Target: PTS system fructose-specific IIC component from Nocardioides

Target sequence: MTSSPAPFTTADLVTLDHPGGQDARDVVASLAARLTDAGRVSDAEAFVEAVMVREALESTVLPGGLALPHARSAAVDTLSVAVARLAAPVSFHDDKPDVDVVLLIAAPEEDPSSYLALLAKIAGACVRTSFRTELRGAGSADEAAGLVTGAIGRI

Starting binder sequence: EEEEEEEEEEEVKEEIKKMAKSFKESIAERKLSAPTAAALEEIVDWFLKAADNLDEDDDDDDDDDDEYDEEGPLILIKLLKLFKIFLDNV

Co-folded model of the target and the binder:
Amino acid sequence: MTSSPAPFTTADLVTLDHPGGQDARDVVASLAARLTDAGRVSDAEAFVEAVMVREALESTVLPGGLALPHARSAAVDTLSVAVARLAAPVSFHDDKPDVDVVLLIAAPEEDPSSYLALLAKIAGACVRTSFRTELRGAGSADEAAGLVTGAIGRI
Amino acid sequence: EEEEEEEEEEEVKEEIKKMAKSFKESIAERKLSAPTAAALEEIVDWFLKAADNLDEDDDDDDDDDDEYDEEGPLILIKLLKLFKIFLDNV
Repeated sequence: MTSSPAPFTTADLVTLDHPGGQDARDVVASLAARLTDAGRVSDAEAFVEAVMVREALESTVLPGGLALPHARSAAVDTLSVAVARLAAPVSFHDDKPDVDVVLLIAAPEEDPSSYLALLAKIAGACVRTSFRTELRGAGSADEAAGLVTGAIGRI
Repeated sequence: EEEEEEEEEEEVKEEIKKMAKSFKESIAERKLSAPTAAALEEIVDWFLKAADNLDEDDDDDDDDDDEYDEEGPLILIKLLKLFKIFLDNV
């Protein structure tokens, strides 16, 4: 399958029972390290900074305790989603719900239409109660990756 | 009490529609590439459809389906804000 595009997420990009951290940056940095180890991101620190700048414009924390941190960055080589289900909720912002599920979306700077389509599919899935419940109840990283892949479908 | 809840949902539904229509107008005013404009228009269409479905759960089911819970309308409003940030930075 030499010409197939890389999948947006895989079990290697999913961390169940993630220990969390002190704040959003810790969780984002942990997921960015996974993306870097998988070859999806070439400069983890630059990508984390882009995500935190974007988060500061308007928080991506949703009602229900999910967060969708995201950025388009030159540090990203491959459009990807990394997932953390946090063992203990983390406060991303003082006036928002604590977060226990994070879907970090990493996008190259070229082709913003694919990035928008991916973000829209993930965001739409998060509106559905079944998606949130199934993701929280997933028994393995492979199962969680399959739920996310299924929600994205074709772009 | 039930009547009051229906009025609040209708107000939220109308606010979502108003925000989505304003977003659509903003897309038309920006000189975006055709693929980017098409993707944003699909997102707007999705929001308008989602707003209509907030109270139409008895029709379109294939039954695995999910109804939006009481957080759904709030999530939709939040997502519109997130996509507005994207538009302003494209």

Every structure and binding effect described here is computed, not measured.

## Round 1

What does L82→S, in the binder's third helix, do?

Prediction: The change is predicted to be deleterious. L82 rests against target E58 and T60, whereas the serine variant cannot be placed reliably on the target. A small polar side chain probably cannot replace that packing, and leucine stays.

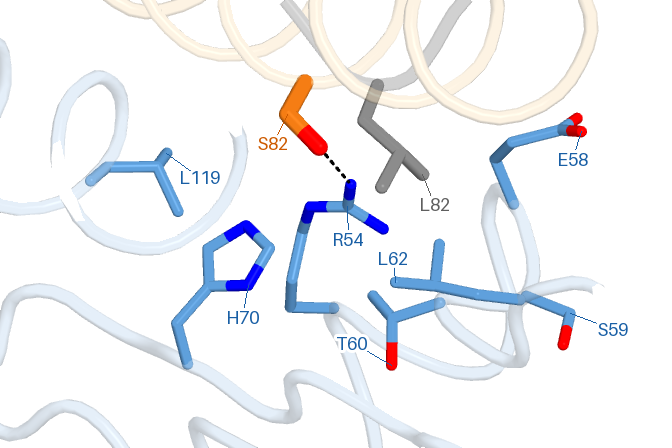
L82→S near target E58 and T60, with the old side chain in gray, the new one in orange and target residues in blue. Here and below, any dashes link polar atoms that lie close in one sampled model; a bond that most other predictions lack is treated as absent in the text.

## Round 2

How does I43→K, in the binder's second helix, fare?

Prediction: The calculation disfavors it, so I43 remains. Isoleucine lies on target L116 and A120; with lysine, no dependable model of the complex emerges. The likely cost is bringing a charge against a nonpolar surface.

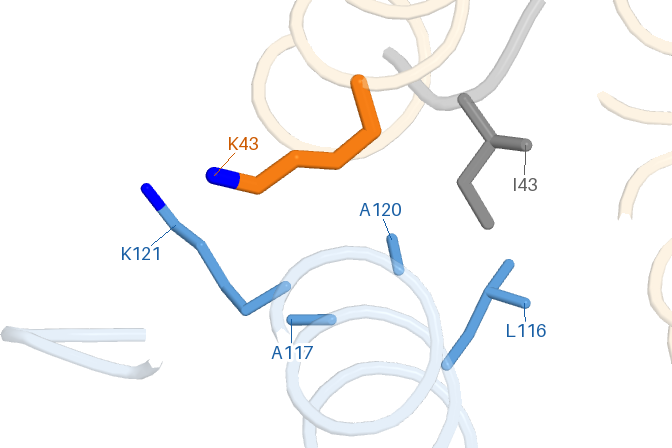
I43→K beside target L116, A120 and K121.

## Round 3

What follows from K78→Q in the third helix?

Prediction: This is a better predicted binder, and it becomes the parent sequence. K78 forms a salt bridge with target E58 but also sits near the like charge of target K96. Glutamine hydrogen-bonds to both, while keeping the bond to the target's S59 backbone and the packing against its L62. Relief of charge repulsion plausibly explains the gain, which comes even though binder L82 loses touch with E58.

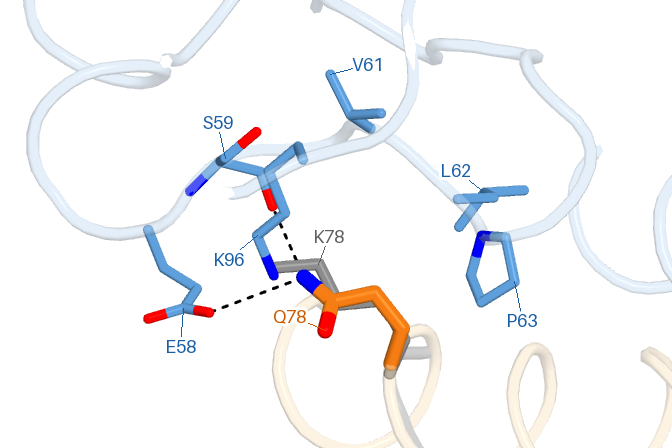
K78→Q among target E58, S59, L62 and K96.

## Round 4

What about E71→N, early in the third helix?

Prediction: The change is predicted to be neutral and is not kept. Glutamate's hydrogen bond to the target's G64 backbone gives way to asparagine packing against target P63. Binder D69 and L82 also stop packing against target T129 and T60, respectively. The G64 bond appears replaceable.

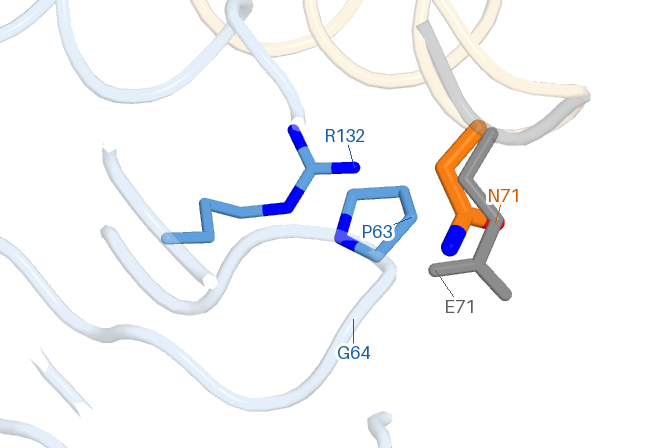
E71→N with target P63, G64 and R132.

## Round 5

What is the effect of L40→F in the second helix?

Prediction: The predicted effect is positive, and F40 joins the parent sequence. Both side chains lie against target L116, so the contacts alone do not explain the gain. The broader aromatic ring may cover that leucine more fully.

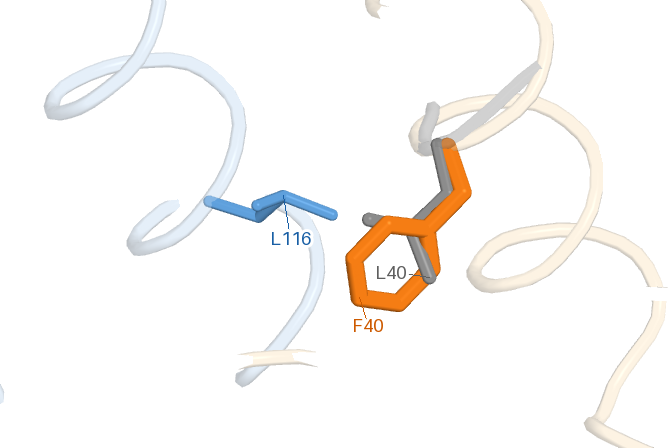
L40→F next to target L116.

## Round 6

What happens with I43→G in the same helix?

Prediction: The result is a far poorer predicted binder, and isoleucine stays. Glycine has no side chain to reach target L116 and A120, and binder L82 also loses contact with target H70 and L119. Glycine probably leaves a gap and may loosen the helix. Together with round 2, this suggests that position 43 needs nonpolar bulk.

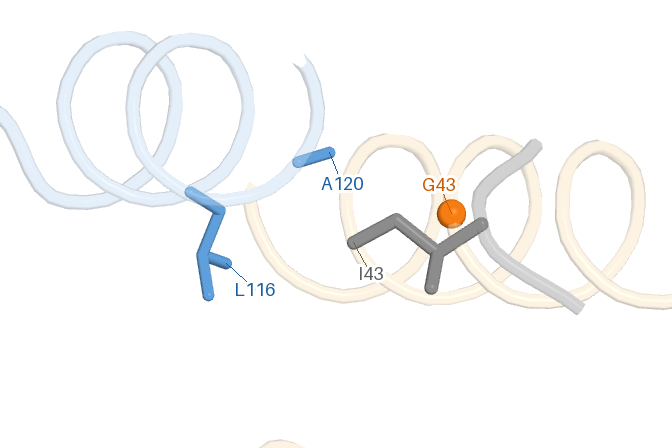
I43→G opposite target L116 and A120.

## Round 7

How does the calculation treat D69→E, in the loop before the third helix?

Prediction: It has no clear preference, so D69 stays. Aspartate hydrogen-bonds to and packs against target T129 and forms a salt bridge with target R132. The longer glutamate holds no lasting contact, and binder Y68 and E71 let go of target V127 and G64, respectively. The contacts do not explain the tie, though exposed polar interactions often contribute little because water competes for them.

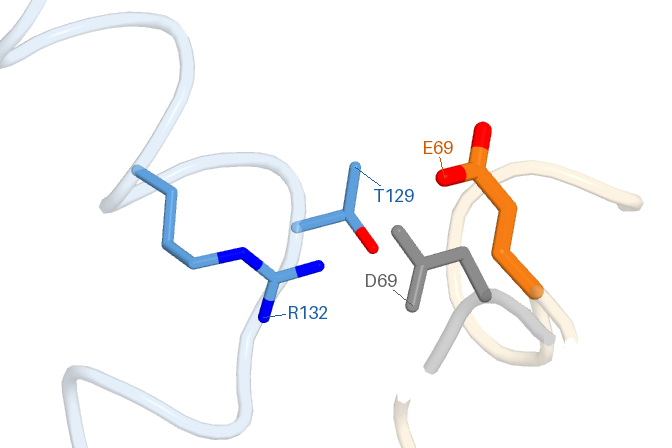
D69→E near target T129 and R132.

## Round 8

What does L79→I do in the third helix?

Prediction: The predicted effect is negative, and L79 is retained. Leucine reaches target L62 and A123, but isoleucine reaches only A123. Both are hydrophobic and equal in size, so shape is the likely cause: isoleucine branches closer to the backbone.

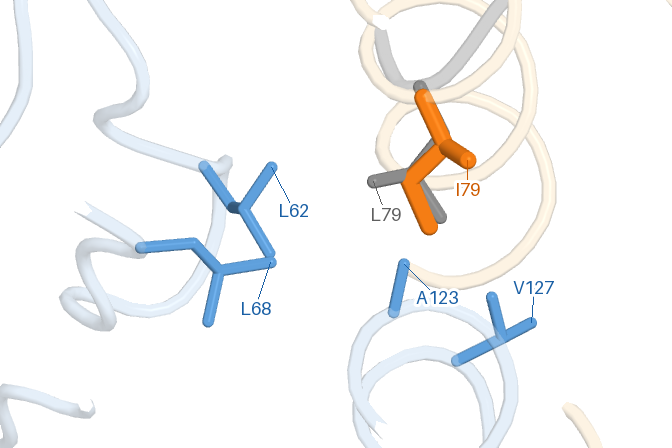
L79→I with target L62, L68, A123 and V127.

## Round 9

How does Y68→F, in the binder's loop, fare?

Prediction: It is predicted to be neutral, and the parent sequence keeps tyrosine. Either ring rests on target V127, suggesting that the hydroxyl adds little.

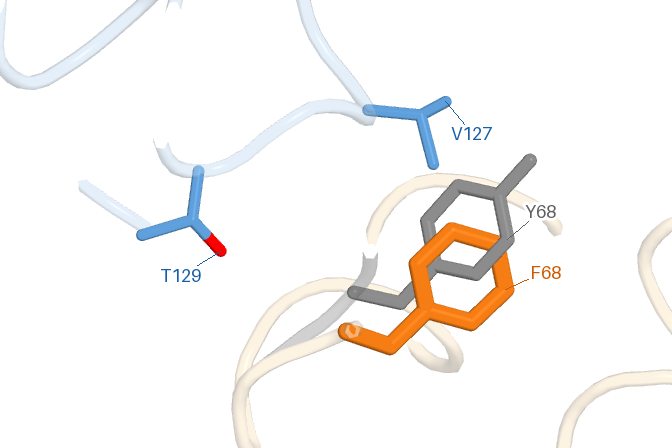
Y68→F beside target V127 and T129.

## Round 10

What comes of F86→Y, late in the third helix?

Prediction: The change is disfavored by the calculation and dropped. F86 nestles against target Y115, L116 and L119. Tyrosine adds a hydrogen bond to the target's P112 backbone but loses L119, while binder W46 and L82 lose target V127 and T60, respectively. Accommodating the hydroxyl may shift the binder and cost more in packing than the bond returns.

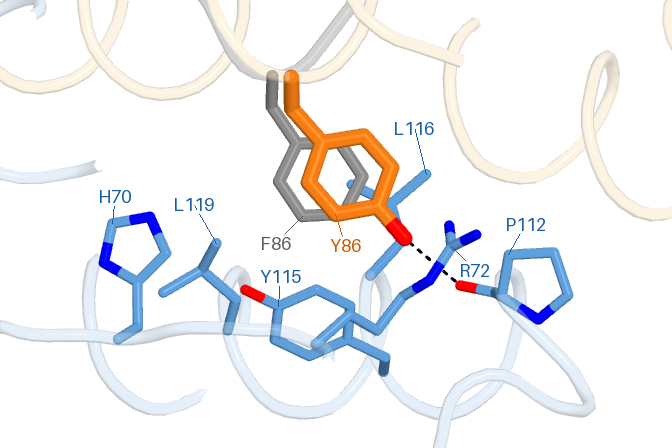
F86→Y among target P112, Y115, L116 and L119.

## Round 11

What about T36→L in the second helix?

Prediction: The change is predicted to be beneficial and enters the parent sequence. Both residues only graze target P112, S113 and L116, so the contacts offer no explanation. Leucine's stronger tendency to form a helix is one possibility.

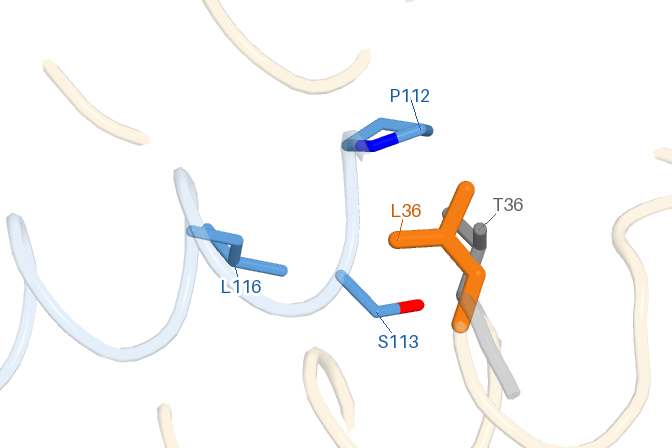
T36→L near target P112, S113 and L116.

## Round 12

What does D69→N + E71→Q + I75→D + L79→V do across the loop and third helix?

Prediction: The combination is predicted to be strongly deleterious, and none of it is kept. N69 loses the bonds to target T129 and R132, and Q71 moves from target P63 and G64 to V127 and R128. D75 still meets target P63 and V127, and V79 still meets A123, but both lose target L62. Binder L74 and L76 also come away from P63 and V127, respectively. A charge at 75 and a shorter side chain at 79 plausibly disrupt this nonpolar patch, although no single change can be assigned the blame.

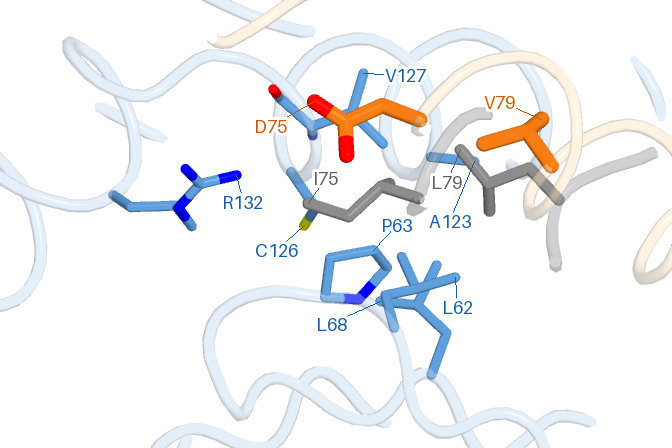
I75→D + L79→V with target L62, P63, A123 and V127.

## Round 13

What is the effect of P35→A in the second helix?

Prediction: Predicted binding is about the same, so proline stays. Either residue only brushes target S113, consistent with a position at the edge of the interface.

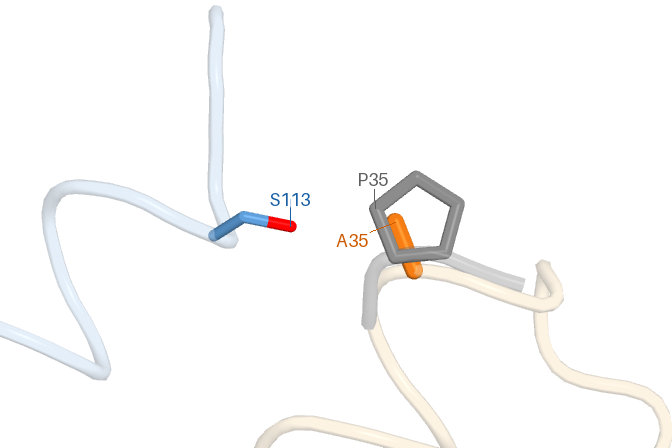
P35→A next to target S113.

## Round 14

How does Q78→W, in the third helix, fare?

Prediction: The calculation strongly disfavors it, and Q78 remains. In the parent sequence, glutamine bonds to the target's S59 backbone and lies against its L62. Tryptophan bonds instead to the backbone of target T60 and V61, and packs against those residues and target L62, L68, A123 and V127. Binder L36 and L79 gain packing, but W46 loses target G124, L74 loses target P63, and the D69 backbone loses its bond to target T129. The large ring may push the surrounding interface out of position, so more contacts need not mean better predicted binding.

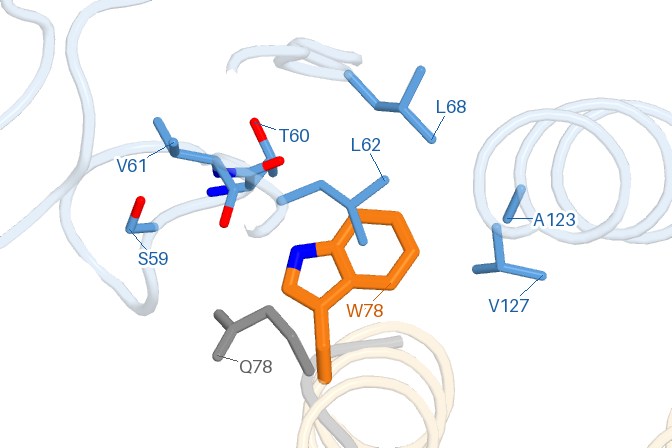
Q78→W among target S59, T60, V61, L62, L68, A123 and V127.

## Round 15

What happens with G72→S + L82→I + I85→V + N89→Q along the third helix?

Prediction: The set is favored by the calculation and carried forward. Where G72 hardly reaches target V127, serine hydrogen-bonds to that residue's backbone. I82 keeps target T60 but gives up L68, H70 and L119. V85 preserves the packing against target R54, L57 and E58, and Q89, like asparagine, only skims L57. Elsewhere, binder E67 gains a backbone-to-backbone bond with target T129, while target E58 gains a hydrogen bond from binder Q78 and packing from K81. The added bonds may outweigh the lost packing, but the credit belongs to the set as a whole.

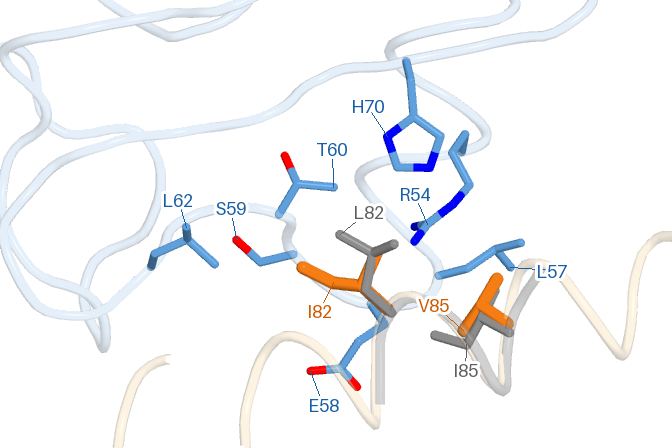
L82→I + I85→V with target R54, L57, E58, T60 and H70.

## The resulting design

The best design overall, a far better predicted binder than the start, carries T36→L + L40→F + G72→S + K78→Q + L82→I + I85→V + N89→Q.

Final sequence: EEEEEEEEEEEVKEEIKKMAKSFKESIAERKLSAPLAAAFEEIVDWFLKAADNLDEDDDDDDDDDDEYDEESPLILIQLLKIFKVFLDQV

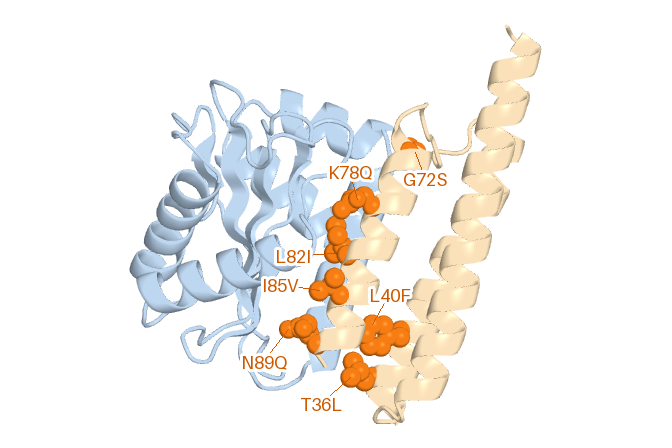
The final complex, with the target in pale blue, the binder in pale orange and side chains that differ from the start as orange spheres.

## What does this target want from a binder?

The predictions favor a hydrophobic face built from two helices. In the confidently modelled final interface, binder F40, I43, W46, F83 and F86 cover the target helix from Y115 to V127, while L74, I75 and L79 meet the target loop at L62 and P63. Among the residues tried, the calculation prefers phenylalanine at binder positions 40 and 86, isoleucine at 43, and leucine at 79 and at the peripheral 36. Position 82 appears to need a sizable nonpolar side chain.

At binder position 78, the predictions favor neutral, polar glutamine, which can bond to both target E58 and K96. Binder positions 35, 68, 69 and 71 each tolerate the single change tried there.

The predictions argue against lysine or glycine at 43, serine at 82, lysine and especially tryptophan at 78, branching near the backbone at 79, and an added hydroxyl at 86. Aspartate at 75 is also suspect, though it is tried only alongside other changes.